Side-chain changes in an antibody against a pyridoxamine 5'-phosphate oxidase-like protein

The target was a pyridoxamine 5'-phosphate oxidase-like protein from Actinomycetospora, possibly a single domain of it: MLSPTTWTEIAPDDCEDLLRSCAHGRFLYTDRALPAIQPTRFQLEGSRLLFLAPPRLKIAQGHVFSFHVEADDAVWTVTAHGPVALQRPGPPQPRGRAGCRDTESFAVDPNEPLVLEIKLIVGHRIQRQAGSA

The starting antibody Fv, with the heavy and light chains each numbered sequentially: VH: QVKLVESGGGVVQPGRSLRLSCEASGFMFKYAFLHWVRQAPGKGLEWVAVIKGPGGNTYYADSVKGRFTISRDNSKNTVFMQMDSLRAEDTAVYYCHRRSRLLDRTKSYWGQGTLVTVSS VL: DIQMTQSPSTLSASVGDRVTITCRASQFIGDDLAWYQQKPGKAPKLLIYKASNLKSGVPSRFSGSGSETHFTLTISSLQPDDVATYYCQETLSDFLTFGQGTKVEIK

The predicted pose of the binder on its target:
């Protein structure tokens, strides 16, 4: 039987410090209709996460993505959420699909520089309880 | 209730050393980036140094490189600044400072400051 | 290194006047800029974060604007309680560079 786990919320200011203490994390996205996770290096600039695009990424205006970091010993986790865009300027373009409009998703080449604008950050401490309730 | 309390200021002669402390509470200290910021009498705020979370990487303003050392003891929730080869221009109130810069509810935390006077 | 330049260094105005302080960054900082108010003998107090967001409890006569490299703090109607020195601070880097300050006085 697994021991009970307590998850305590981490204050947003502490979540920022934890995120800034890491150089690697996990980008969460959708690959062919399935949840996908891309481990990647990142940089934090102000409220923006900078990293390189995974294979088979599609982006749509306003679509929220997630970026996850955790302690090496798994005693805390932090997840940042927000819209993702290419760093390079340019309007969205249809790519080989009939009927696509400027509000539709578009494909991103692997290794394109991306920006995730952090709109929400959540974190938890993870403790095994010293006994069962 | 984030709290930062500086101590260790005083009057010293040029060329001497002084060690400042900043005791902290109310947050996950081990991971926090903590700064020293100073203000000379009648002058503006000047960033001096930062120590990053848990690897403890440190960075310094050019004006203090090679003379000042920032450090931390995570078991005591304390940041230190060892100030060697002090000069008259180091005379200032020294603040311990923590700043969050994400999200709409950004917070800025300052201690009360500790005065360092370098004079003959 | 990011350099922050404020102008003017000193500003005298009458009660009720509109006061404008500018801050320029030596490189793009987006909207990662804060404004502080400091009264003598006190630690600085945060007024504005992310260039334009008013901190809770700060009077609505304070406002911030600008982005990229040019930023403005405005007091729409100066009050005696607003006599202080004002600083901008870039919040993009881990180094947190300050402007040199603007002292605001009542005529």
């Amino acid at each position: 039987m697994l021991s009970p786990t307590t998850w305590t919320e981490i204050a947003p200011d502490d979540c920022e410090d934890l995120l800034r203490s890491c150089a690697h994390g996990r980008f969460l996205y959708t690959d062919r209709a399935l949840p996908a996770i891309q481990p990647t290096r990142f940089q934090l600039e102000g409220s923006r996460l900078l990293f390189l695009a995974p294979p088979r990424l599609k982006i749509a205006q306003g679509h929220v993505f997630s970026f996850h970091v955790e302690a090496d010993d798994a005693v805390w986790t932090v997840t940042a959420h927000g819209p993702v865009a290419l760093q390079r300027p340019g309007p969205p373009q249809p790519r080989g699909r009939a009927g696509c409009r400027d509000t539709e998703s578009f494909a991103v080449d692997p290794n394109e520089p991306l920006v995730l604008e952090i709109k929400l950050i959540v974190g938890h401490r993870i403790q095994r309880q010293a006994g069962s309730a | 209730q984030v709290k930062l309390v500086e101590s260790g200021g005083g009057v010293v002669q040029p060329g001497r050393s002084l060690r400042l402390s900043c005791e902290a509470s109310g947050f996950m200290f081990k991971y926090a980036f903590l700064h020293w910021v100073r203000q000379a009498p009648g002058k503006g705020l000047e960033w001096v140094a930062v120590i990053k979370g848990p690897g403890g990487n440190t960075y310094y303003a050019d004006s203090v490189k090679g003379r000042f050392t920032i450090s931390r003891d995570n078991s005591k929730n304390t940041v230190f600044m060892q100030m060697d080869s002090l000069r008259a221009e180091d005379t200032a109130v020294y603040y311990c400072h923590r700043r969050s810069r994400l999200l709409d509810r950004t917070k800025s935390y300052w201690g009360q400051g500790t005065l360092v006077t370098v004079s003959s | 290194d990011i350099q922050m330049t404020q102008s003017p260094s000193t500003l005298s105005a009458s009660v009720g006047d509109r006061v404008t302080i500018t801050c320029r960054a030596s490189q793009f900082i987006g909207d990662d800029l804060a404004w502080y108010q400091q009264k003598p003998g006190k630690a600085p107090k945060l007024l504005i974060y992310k260039a334009s967001n008013l901190k809770s409890g700060v009077p609505s006569r304070f406002s911030g604007s600008g982005s990229e490299t040019h930023f403005t703090l405005t007091i729409s109607s100066l009050q005696p309680d607003d006599v202080a020195t004002y600083y901008c601070q870039e919040t993009l880097s881990d180094f947190l560079t300050f402007g040199q300050g603007t002292k605001v006085e009542i005529k």

All structures and outcomes here were predicted by computer, and none was tested in the laboratory.

The first mutant was heavy F27R/Y31H. In CDR-H1, F27 had grazed target D14, while Y31 had rested against target L18 and W76, hydrogen bonding to the latter. Predicted affinity decreased sharply. The model could not place the antibody reliably, so neither change could be singled out.

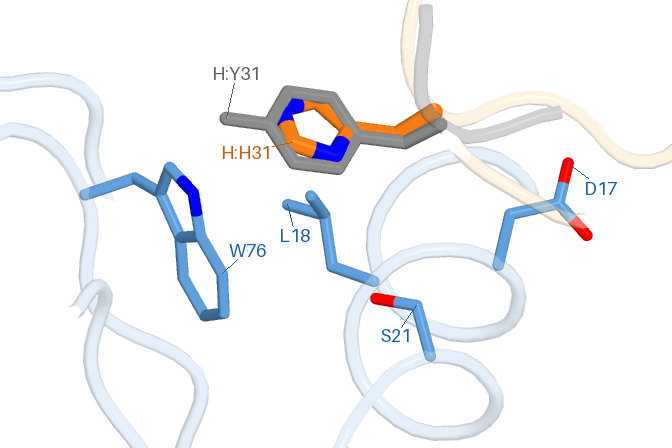
Heavy Y31H with target D17, L18, S21 and W76, showing the old side chain in gray, the new in orange and the target in blue. Here and below, any dashes link polar atoms that lie close in one sampled model; some don't hold up in repeat predictions, and the text doesn't count them.

Next, heavy S100R was paired with light K50L. Heavy S100, in CDR-H3, had hydrogen bonded to target D13 and E16. Light K50, in CDR-L2, had hydrogen bonded to target S47 and formed a salt bridge with E117, close to the like-charged R48. Predicted binding hardly moved, and the parent sequence stayed. The arginine made salt bridges to both acids, while the leucine found no lasting partner, so a gain may have offset a loss.

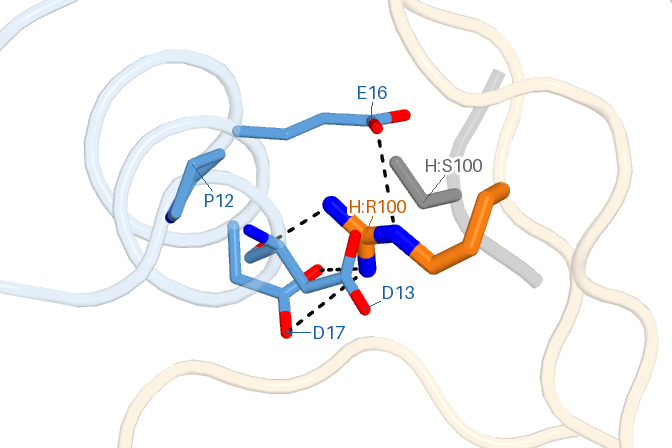
Heavy S100R with target P12, D13, E16 and D17.

Heavy Y31F removed the hydroxyl from the tyrosine that had touched target L18 and W76. The modelled interface was about as good as before. Phenylalanine kept L18 but lost W76, and heavy M28 left target R125. The hydrogen bond to W76 therefore seemed dispensable, though the change was not adopted.

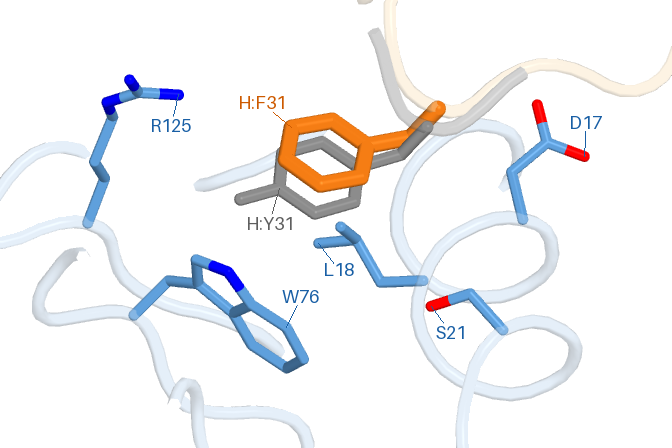
Heavy Y31F with target D17, L18, S21, W76 and R125.

Heavy S100R/L102N replaced the serine bonded to target D13 and E16 and a leucine lying against target E16, S47 and I118. This mutant was less likely to bind, by the model, and had no dependable docked position. Since S100R had been tolerated in other company, suspicion fell on the polar asparagine, a poor substitute for leucine's hydrophobic packing, but it was never tested alone.

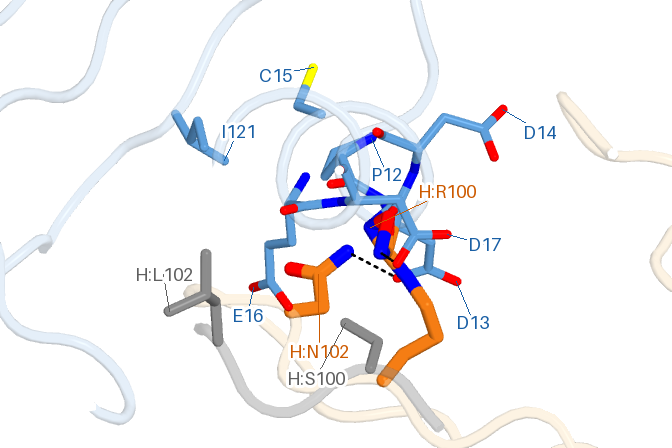
Heavy S100R/L102N with target P12 through D17 and I121.

Heavy F27Y/L103V altered a ring that skimmed target D14 and a CDR-H3 leucine that leaned on target K119. Predicted affinity was essentially unchanged, and the parent sequence remained. The tyrosine stayed at the margin and the valine met target P12 instead, apparently trading one modest contact for another.

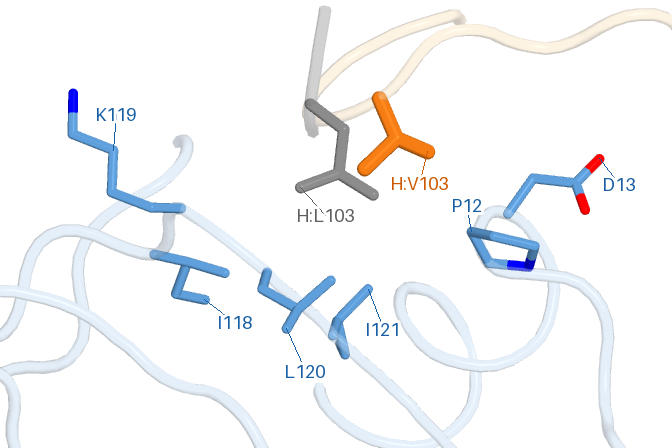
Heavy L103V with target P12, D13 and I118 through I121.

Another mutant combined heavy Y31R/P54L/S100Y with light K50L. Heavy Y31 had contacted target L18 and W76, heavy P54 in CDR-H2 had brushed S21, and heavy S100 had bonded to D13 and E16. Light K50 had engaged target S47 and E117. The combination was computed to be strongly unfavorable, and no trustworthy complex emerged. Both mutants with a more polar, basic residue at heavy 31 had now failed, hinting that target L18 preferred a hydrophobic ring, although each carried other changes.

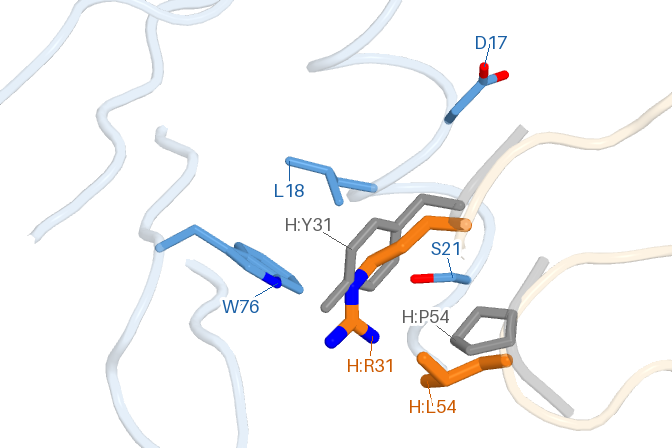
Heavy Y31R/P54L, overlaid on the parent sequence's pose, with target D17, L18, S21 and W76.

Heavy L103P put proline in place of the leucine beside target K119. It was predicted to boost binding, and this mutant became the parent sequence. Proline touched the same lysine, so the contacts did not explain the gain. Its ring restricts the backbone and may have steadied CDR-H3 in a way that leucine and valine could not.

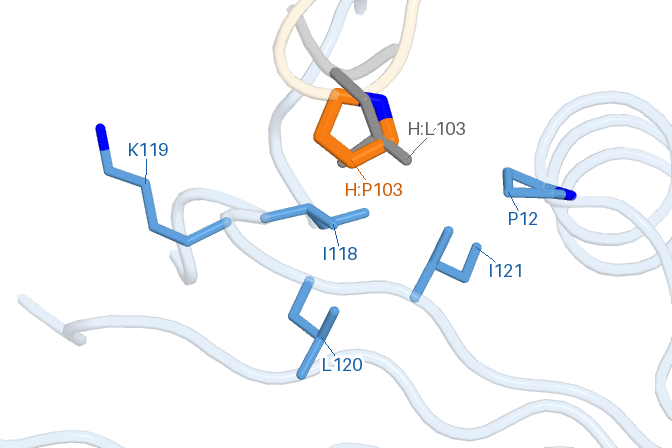
Heavy L103P with target P12 and I118 through I121.

In heavy F33Y/K107S, the residues replaced were a CDR-H1 phenylalanine against target R20 and a CDR-H3 lysine just reaching target D13. The modelled interface deteriorated. The antibody docked differently, with the tyrosine making no stable contact and the serine only grazing target D17. That shift made it hard to blame either side chain.

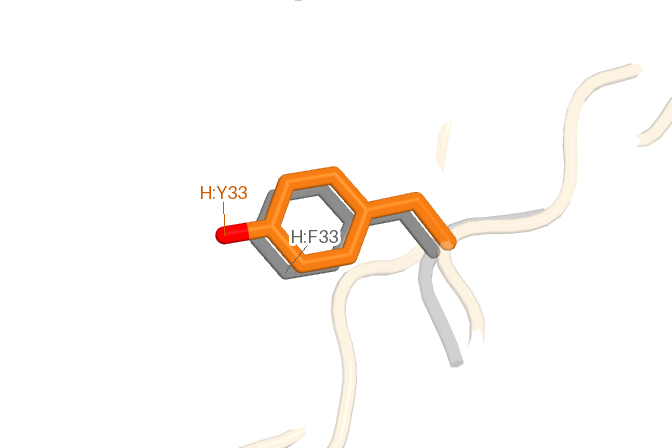
Heavy F33Y, with the old antibody overlaid on the new pose and no target residue near enough to draw.

Heavy R99K/S100K/L102R/K107H reworked CDR-H3. R99 and K107 had lightly touched target E16 and D13, respectively, S100 had bonded to both, and L102 had nestled against target E16, S47 and I118. These changes were predicted to diminish binding greatly, and the docking was too uncertain to interpret. Extra positive charge might seem suited to the target's acidic helix, but it came with the loss of hydrophobic heavy L102, a plausible cause.

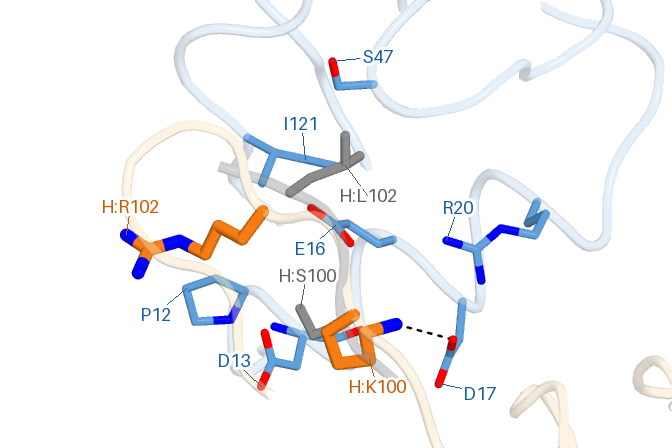
Heavy S100K/L102R with target P12, D13, E16, D17, R20, S47 and I121.

Heavy A32V/S100G enlarged an alanine at the edge of target D17 and removed the serine side chain serving target D13 and E16. Predicted affinity decreased. Valine made only faint contacts, and glycine lost the serine's hydrogen bonds. Heavy F33 and P54 gained contacts with target D17 and S21, but heavy R101 lost its backbone bond to E16 and heavy L102 left I118, suggesting a loosened CDR-H3.

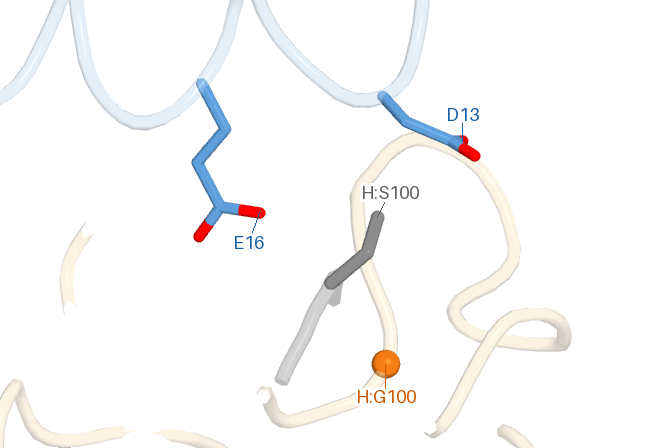
Heavy S100G with target D13 and E16.

Heavy F33H exchanged the ring lying on target R20 for a smaller, more polar one. It was computed to be unfavorable. Histidine still met R20, and heavy P54 settled against target S21, so no lost contact accounted for the result. A larger, electron-rich ring may simply be a better partner for arginine.

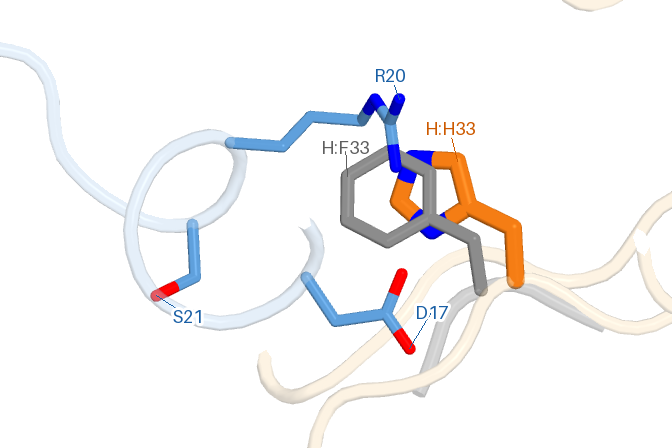
Heavy F33H with target D17, R20 and S21.

Heavy F33H/S100G/P103L was then joined with light G30R. The heavy residues had contacted target R20, the D13 and E16 pair, and K119, respectively, while light G30 in CDR-L1 had no regular partner. The modelled interface deteriorated badly. Histidine kept R20, glycine disengaged, and leucine touched target I118, K119 and I121. The arginine bridged to target E45 but crowded the like-charged R48, while light D31 lost its salt bridge to R48 and light L92 its backbone bond to target G46. Repulsion may have compounded the cost of taking histidine and giving up proline.

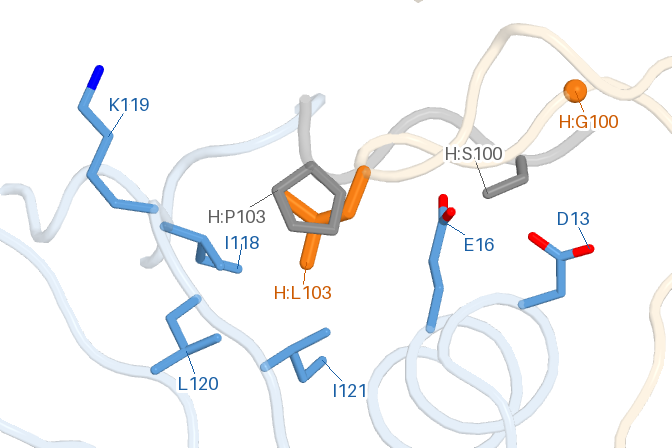
Heavy S100G/P103L with target D13, E16 and I118 through I121.

Heavy S100G was also tried alone, isolating the serine that bonded to target D13 and E16. The mutant was less likely to bind, by the model. Glycine scarcely reached either acid, which suggested that the hydroxyl was useful in this parent sequence.

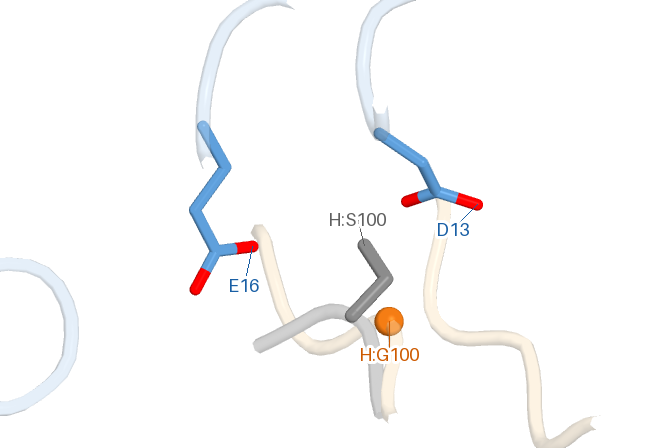
Heavy S100G with target D13 and E16.

Heavy T106S and light G30Y changed two positions that had no persistent contact with the target. Predicted affinity increased, and both changes entered the parent sequence. The serine remained unengaged, whereas the tyrosine lay against target R48. An uncharged ring can cover an arginine without repelling it, making tyrosine the likelier contributor, though the two were not separated.

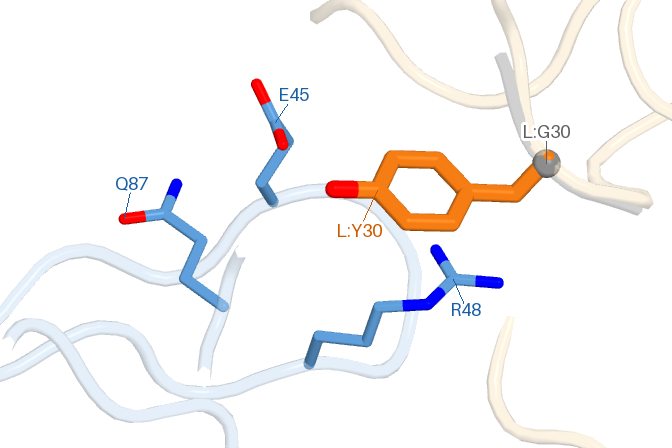
Light G30Y with target E45, R48 and Q87.

Heavy F33Y/S100G/R105S/K107S replaced the ring on target R20, the serine bonded to target D13 and E16, an arginine against target P12, and the lysine grazing target D13. The set was predicted to boost binding and became the parent sequence. Tyrosine held R20 this time, and glycine again contributed little contact. Heavy S105 touched target P12 and D13 and hydrogen bonded to E16, while heavy S107 bonded to D13. Heavy D104 reached target L120 and the backbone of I121, although heavy R101 and light D94 lost salt bridges to target E16 and R20, respectively. The new serines seemed to take over the role of heavy S100, which could explain why previously unfavorable changes worked here. No single change could be credited.

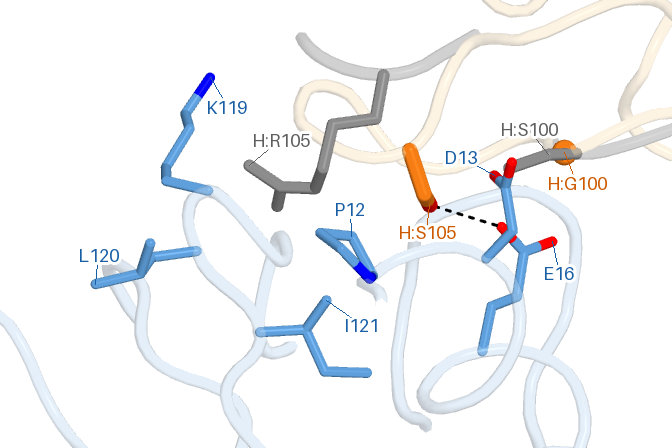
Heavy S100G/R105S with target P12, D13, E16 and K119 through I121.

That mutant was the best overall, with a confidently modelled interface and far better predicted binding than the starting antibody. It carried heavy F33Y/S100G/L103P/R105S/T106S/K107S and light G30Y: VH: QVKLVESGGGVVQPGRSLRLSCEASGFMFKYAYLHWVRQAPGKGLEWVAVIKGPGGNTYYADSVKGRFTISRDNSKNTVFMQMDSLRAEDTAVYYCHRRGRLPDSSSSYWGQGTLVTVSS VL: DIQMTQSPSTLSASVGDRVTITCRASQFIYDDLAWYQQKPGKAPKLLIYKASNLKSGVPSRFSGSGSETHFTLTISSLQPDDVATYYCQETLSDFLTFGQGTKVEIK

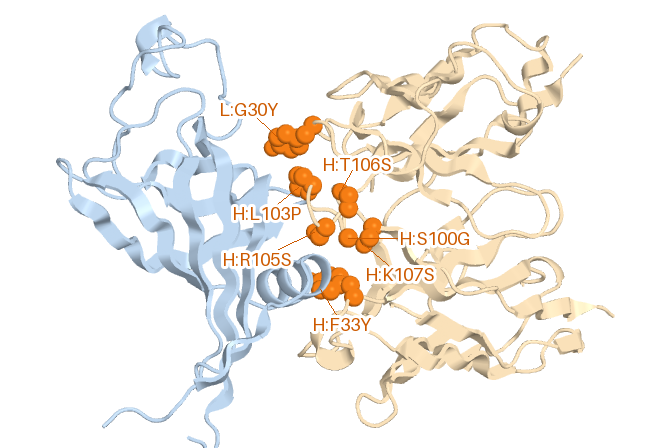
The final complex, with the target pale blue, the antibody pale orange and the changed side chains as orange spheres.

For this target, the predictions favor meeting the acidic helix with well-placed hydrogen bond donors: heavy R98 against target D14 and D17, and hydroxyls at heavy 105, 107 and 109 against target D13 and E16. They favor hydrophobic heavy M28 and Y31 over target L18, leucine at heavy 102 against target I118 and I121, and proline at heavy 103. The target's arginines appear to suit aromatic rings, with phenylalanine or tyrosine at heavy 33 for R20 and tyrosine at light 30 for R48. Light D31 and D32 supply negative charge to target R48, and light K50 pairs with target E117.

The predictions argue against histidine at heavy 33 and against removing the heavy S100 hydroxyl without replacement donors. More tentatively, since these changes came only in groups, they disfavor basic residues at heavy 31, polar or charged residues at heavy 102, and added positive charge beside target R48.